Editing an antibody against a cupin domain

A phenylalanine on a loop of the target lies where both chains of the starting antibody can reach it, two positions along from an aspartate. The target is a cupin type-2 domain-containing protein from Actinomycetes, and the binder is an antibody Fv. All structures and binding changes described here are computed, and none has been checked by experiment.

Target: MADFVIREWRLDPFPGDQAPLHVHHRGDEAFYVLDGLLDVQDGTTRHRLEPGSLHVVTAGSPHTFATVGDTGARILVIMSPEVDALVAALHSGESSDLASVWEQHHSSLA

Starting antibody: VH: QVQLQESGPGLVKPSETLSLTCTVSGFSMIGSRFHWVRQAPGKGLEWLGVIQSFLFAHYNTPFTSRLTISVDTSKNQFSLKLSSVTAADTAVYYCARLDGTYLAHWGQGTLVTVSS VL: EIVLTQSPDFQSVTPKEKVTITCRASQSIGKNLHWYQQKPDQSPKLLIKHASELLSGIPSRFSGSGSGTDFTLTINSLEAEDAATYYCQQLDGYTVTFGQGTKLEIK

Numbering is sequential along each chain, which makes that phenylalanine target F14 and the aspartate D12. Nearby, target W9, A19, F65, V87 and H91 form a largely hydrophobic pocket around heavy-chain F54 of CDR-H2. Each variant is built on and compared with the incumbent, the best design so far.

The first variant is heavy-chain R33I+F54H. R33 lies against target F14 and hydrogen-bonds to Q18 and the D17 backbone, while F54 occupies the pocket. Computed binding goes down sharply, and the starting design stays. No reliable bound structure emerges, so new contacts cannot be read. Isoleucine lacks arginine's hydrogen-bonding groups and histidine is more polar than phenylalanine, so either edit could be responsible.

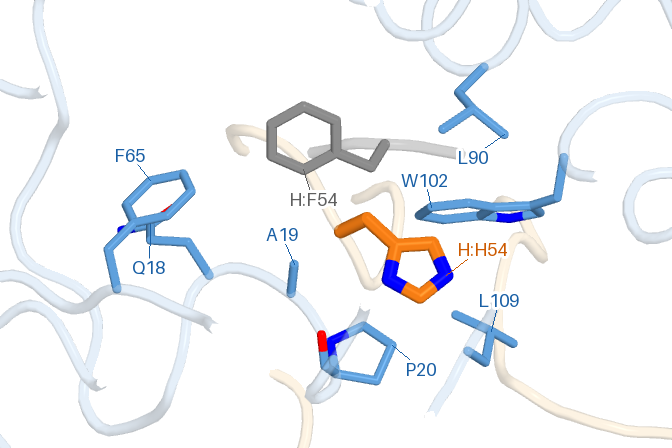
Heavy-chain F54H near target A19, F65 and L90, with the old side chain gray, the new one orange and target residues blue. Here and below, any dashes link polar atoms that lie close in one sampled model; the text goes by what most predictions agree on, which may be fewer bonds.

Heavy-chain G31R+F54V+R97H changes the pocket residue along with G31, which shares a backbone hydrogen bond with target D12, and R97, which forms a salt bridge to it. The variant is predicted to bind far worse, and its placement is uncertain. Histidine is probably too short and too rarely charged to keep the salt bridge, and valine would fill less of the pocket.

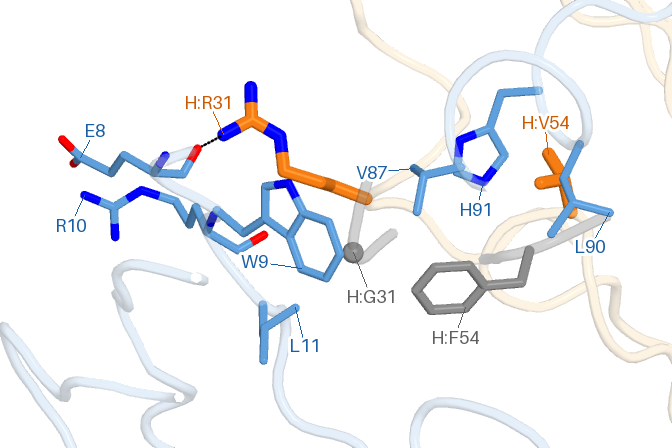
Heavy-chain F54V and G31R with target W9, R10, V87 and H91.

In heavy-chain G31E+S32R+F54H, the old G31 and S32 both hydrogen-bond to target D12, and F54 sits in the pocket. By the model, this variant is much less likely to bind, and it has no dependable pose. Glutamate may repel D12, and long side chains may crowd CDR-H1, but neither effect can be separated from the pocket edit.

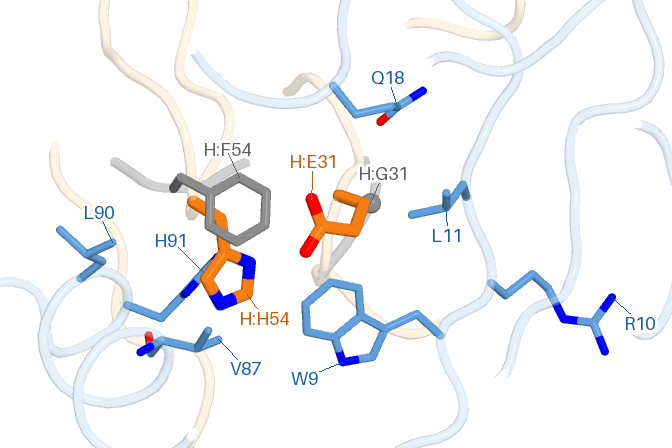
Heavy-chain F54H and G31E laid onto the incumbent's pose, near target W9, L11 and H91.

Heavy-chain R33P replaces the arginine that touches target F14, D17 and Q18. Computed binding falls steeply, and the model cannot settle on a complex. Proline gives up the side-chain hydrogen bonds and restricts the backbone, which this design apparently cannot absorb.

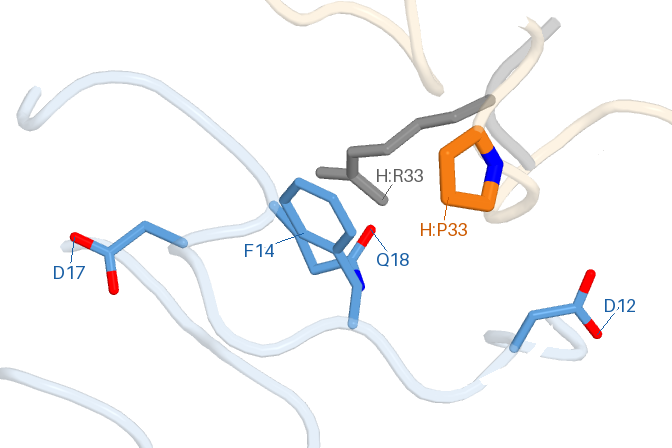
Heavy-chain R33P beside target D12, F14, D17 and Q18.

Heavy-chain G31A+D99N alters the glycine bonded to target D12 and a CDR-H3 aspartate that only grazes target P13. Predicted binding is far worse, with no trustworthy structure. Glycine allows backbone shapes that even alanine resists, which could explain the loss, though D99N may contribute.

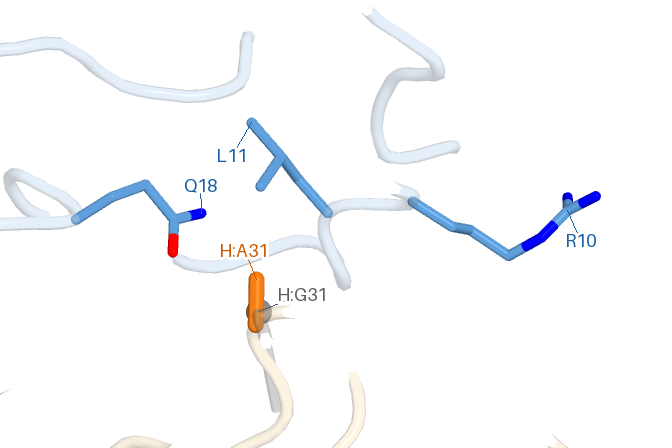
Heavy-chain G31A near target R10, L11 and Q18.

Heavy-chain I30V+F54N edits the pocket residue and an isoleucine that rests against target W9 and H91. Computed binding goes down a long way, leaving the complex poorly defined. Valine is only one carbon smaller than isoleucine, whereas asparagine puts a small polar amide where a hydrophobic ring was. Chemistry points to F54N, but the pair does not isolate it.

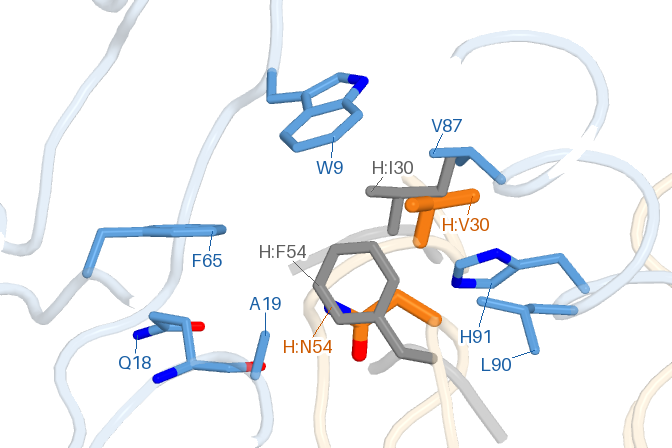
Heavy-chain F54N and I30V laid onto the incumbent's pose, with target W9, F65, V87 and H91.

Next comes heavy-chain S53A+L55V+D99E. S53 lightly brushes target Q18 and H91, L55 has no lasting contact, and D99 grazes target P13. The model finds the variant much less likely to bind and cannot place it reliably. Such sparse original contacts do not explain so large a drop.

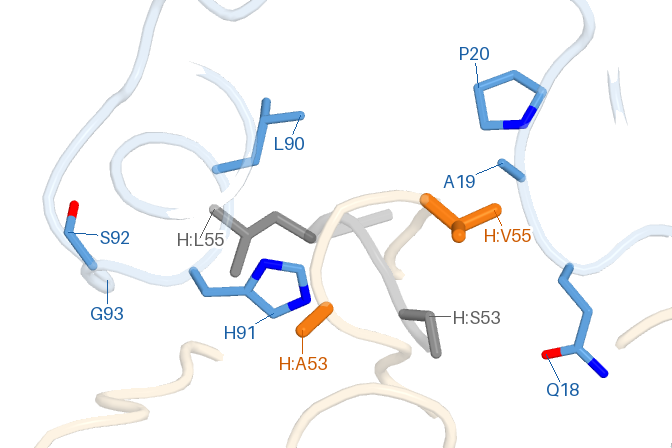
Heavy-chain L55V and S53A laid onto the incumbent's pose, near target Q18, P20 and H91.

Heavy-chain G31Q + light-chain G93V replaces two glycines, the first bonded to the backbone of target D12 and the second just reaching target F14. The variant is predicted to bind far worse, and its contacts are too uncertain to read. Either new side chain could crowd the interface or strain a loop that relies on glycine's flexibility.

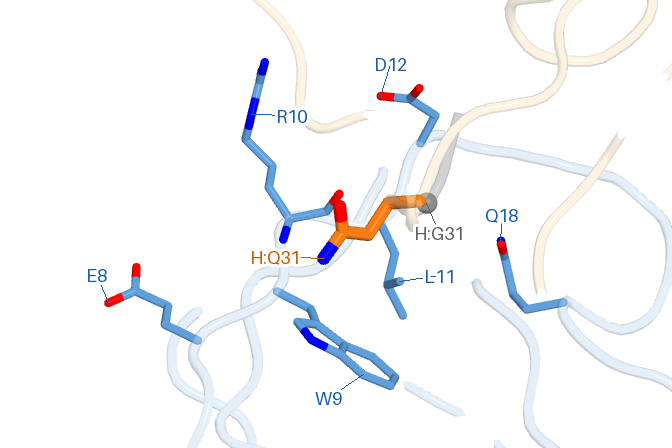
Heavy-chain G31Q with target W9, R10, L11 and D12.

Heavy-chain R33P+D99W exchanges the arginine that meets target F14, D17 and Q18 and the aspartate that skims target P13. Computed binding goes up sharply, and both edits pass into a new incumbent. Heavy-chain W99 lies against target D12 and P13, while P33 only brushes D12. Elsewhere, heavy-chain Q52 reaches target F14, heavy-chain F54 trades target V87 for L11, and heavy-chain F56 leaves target L98 and L109 for A19. Since R33P by itself fares badly, D99W accounts for the turnaround, probably by laying a broad ring against the target loop. Whether proline helps once tryptophan is present is untested.

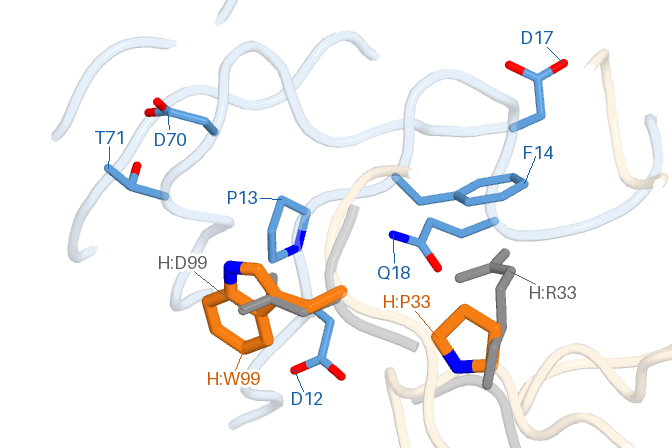
Heavy-chain R33P and D99W with target D12, P13, F14 and Q18.

Heavy-chain W99R puts arginine in place of the tryptophan lying on target D12 and P13. By the model, the variant is much less likely to bind, so tryptophan stays. Arginine touches the same two residues but forms no salt bridge with D12. Heavy-chain P33 gains target F14, and heavy-chain F54 shifts from target L11 back to V87. The list of neighbors does not explain the loss, but a rigid, flat ring plausibly covers the target proline better than a flexible, charged chain.

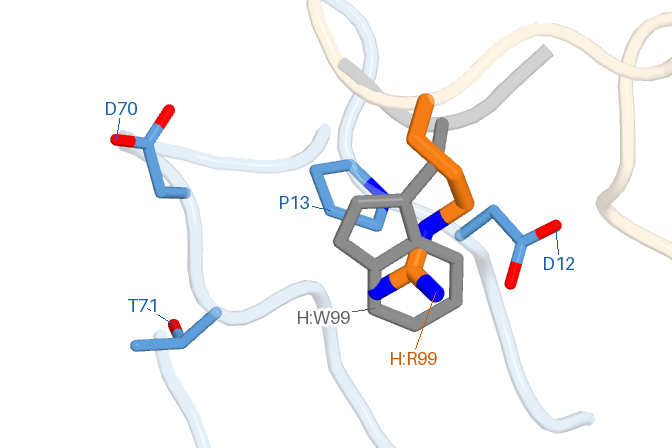
Heavy-chain W99R beside target D12, P13, D70 and T71.

Heavy-chain F56K changes a CDR-H2 ring that now rests on target A19 and P20. This variant is predicted to bind better and becomes the incumbent. The lysine makes only glancing contact with target L98, but heavy-chain L55 gains target Q18 and heavy-chain F54 swaps target L11 for V87. The benefit may therefore come from the loop settling differently, more than from anything lysine touches.

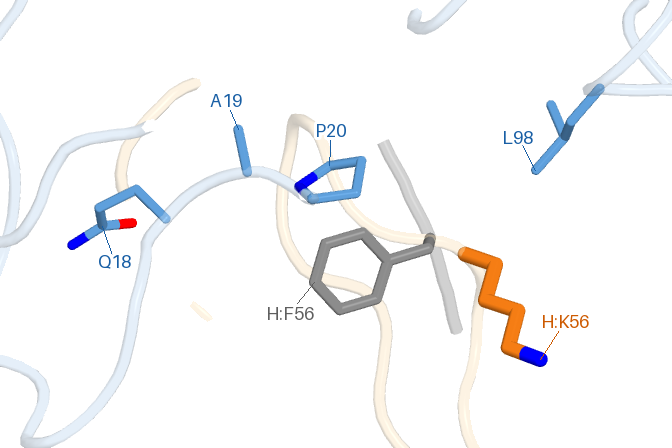
Heavy-chain F56K with target Q18, A19, P20 and L98.

Heavy-chain F27R alters a CDR-H1 residue with no persistent target contact. Computed binding is essentially unchanged, and the edit is not kept. The arginine forms a salt bridge with target D12 and a hydrogen bond to the backbone of target R10. These bonds may only repay the cost of taking charged groups out of water, especially as D12 already has a partner in heavy-chain R97.

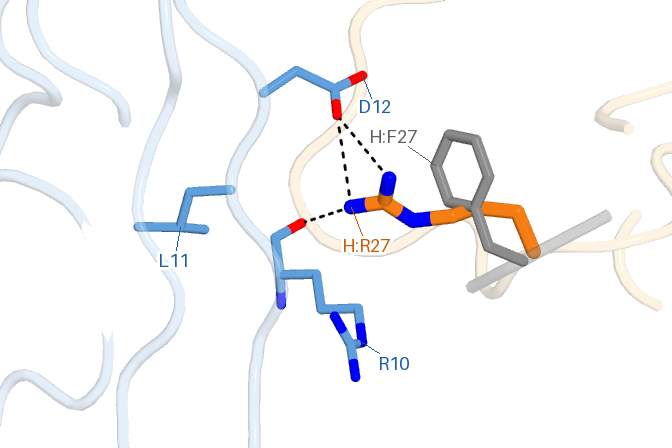
Heavy-chain F27R near target R10, L11 and D12.

In heavy-chain Q52D+K56F+A104D, the old Q52 lies against target F14, K56 grazes target L98, and A104 has no regular contact. Computed binding drops steeply, no credible pose remains, and the incumbent stands. Aspartate is probably a poor neighbor for the ring of target F14, and either added charge might disturb the antibody's own loops.

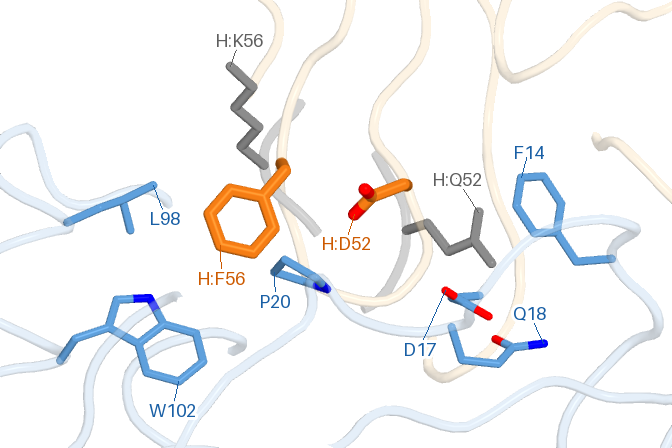
Heavy-chain K56F and Q52D with target F14, D17, P20 and L98.

Heavy-chain S32I+F54P replaces the serine that hydrogen-bonds to target D12 and the phenylalanine in the pocket. The model rates this variant far less likely to bind and leaves its position unresolved. Isoleucine has no hydroxyl to offer D12, and proline cannot reach as deeply as phenylalanine, so both parts of the site may suffer.

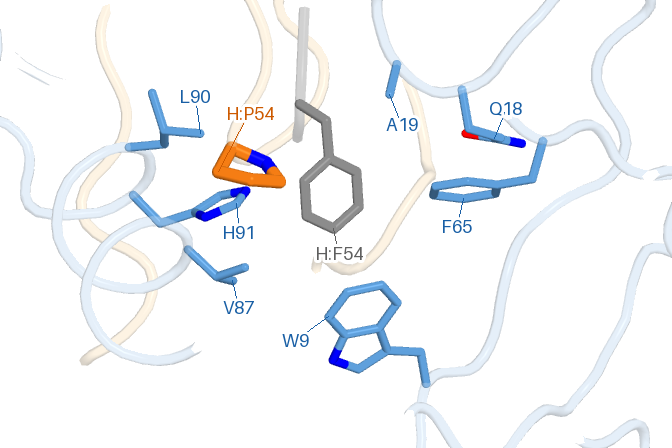
Heavy-chain F54P laid onto the incumbent's pose, among target W9, A19, F65, V87 and H91.

Heavy-chain L55A+K56F+A57T rewrites three consecutive CDR-H2 residues. L55 lies along target Q18, A19 and P20, K56 brushes target L98, and A57 makes no lasting contact. Computed binding goes up, making this the incumbent. A55 lightly touches target L90 and L98, the restored F56 covers target A19 and P20, and T57 still has no steady partner. Heavy-chain S53 moves its backbone hydrogen bond from target H91 to Q18, and heavy-chain F54 adds target P20 and H22. A smaller residue at 55 may let both rings seat better, though no edit is isolated. With F56K favored earlier, the preference at 56 seems to depend on its neighbors.

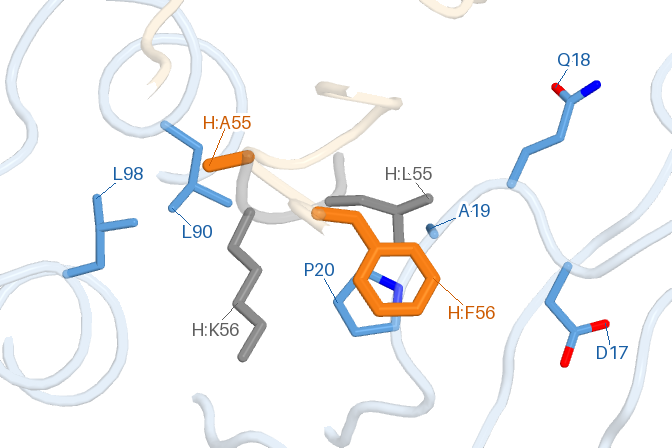
Heavy-chain L55A and K56F with target Q18, A19, P20, L90 and L98.

Heavy-chain G100Y adds a ring to the CDR-H3 glycine whose backbone hydrogen-bonds to that of target P13. Predicted binding stays about level, so the incumbent is retained. Tyrosine keeps the bond and touches target P13, F14, P15, G69 and D70, while heavy-chain W99 gains a hydrogen bond to the D70 backbone. The added contacts do not explain the flat result, though losing glycine's flexibility might offset them.

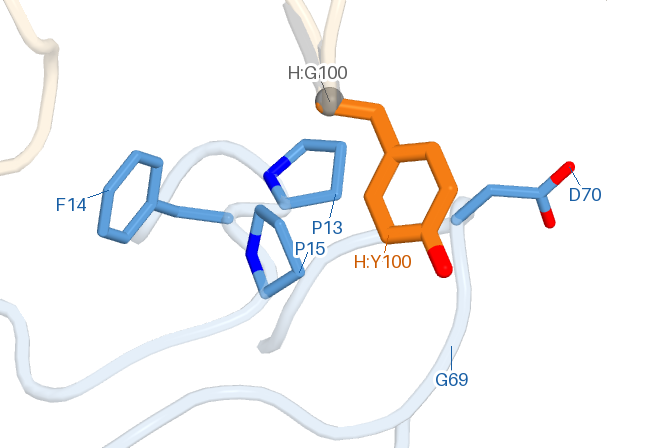
Heavy-chain G100Y beside target P13, F14, P15, G69 and D70.

The best design overall carries heavy-chain R33P+L55A+A57T+D99W, with F56 back in place and the light chain unchanged. It is predicted to bind far better than the starting antibody, and its interface is modelled with confidence.

Final antibody: VH: QVQLQESGPGLVKPSETLSLTCTVSGFSMIGSPFHWVRQAPGKGLEWLGVIQSFAFTHYNTPFTSRLTISVDTSKNQFSLKLSSVTAADTAVYYCARLWGTYLAHWGQGTLVTVSS VL: EIVLTQSPDFQSVTPKEKVTITCRASQSIGKNLHWYQQKPDQSPKLLIKHASELLSGIPSRFSGSGSGTDFTLTINSLEAEDAATYYCQQLDGYTVTFGQGTKLEIK

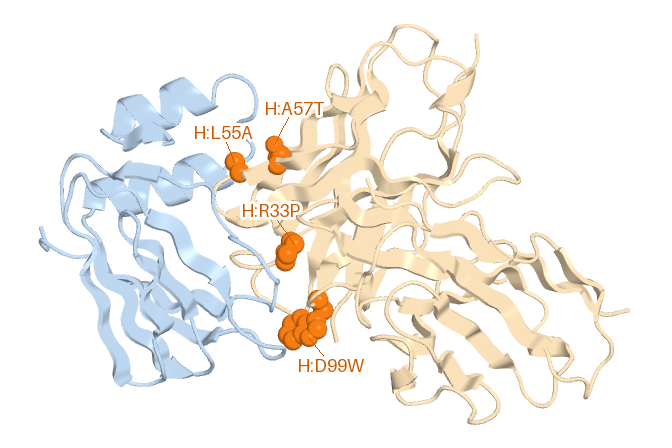
The final complex, with the target pale blue, the antibody pale orange and the side chains that differ from the start as orange spheres.

The predictions favor a binder that fills the hydrophobic pocket and holds the target loop from D12 to P15. For the pocket, they favor phenylalanine at heavy-chain 54, with I30 against target W9 and H91. Beside it, a small residue at heavy-chain 55 and a ring at 56 do well together with T57. On the loop, they favor tryptophan at heavy-chain 99 over aspartate or arginine. Target D12 is met by the heavy-chain G31 backbone, the S32 hydroxyl and the R97 charge, while target F14 sits among uncharged side chains: heavy-chain Q52 and L98 and light-chain L91 and Y94.

The predictions argue against smaller or polar residues at heavy-chain 54 and against replacing the partners of target D12, although those edits are only tried alongside others. They also disfavor proline at heavy-chain 33 without tryptophan at 99. Extra contacts from heavy-chain 27 or 100 bring no clear computed gain, so a new contact alone is not enough reason to keep an edit.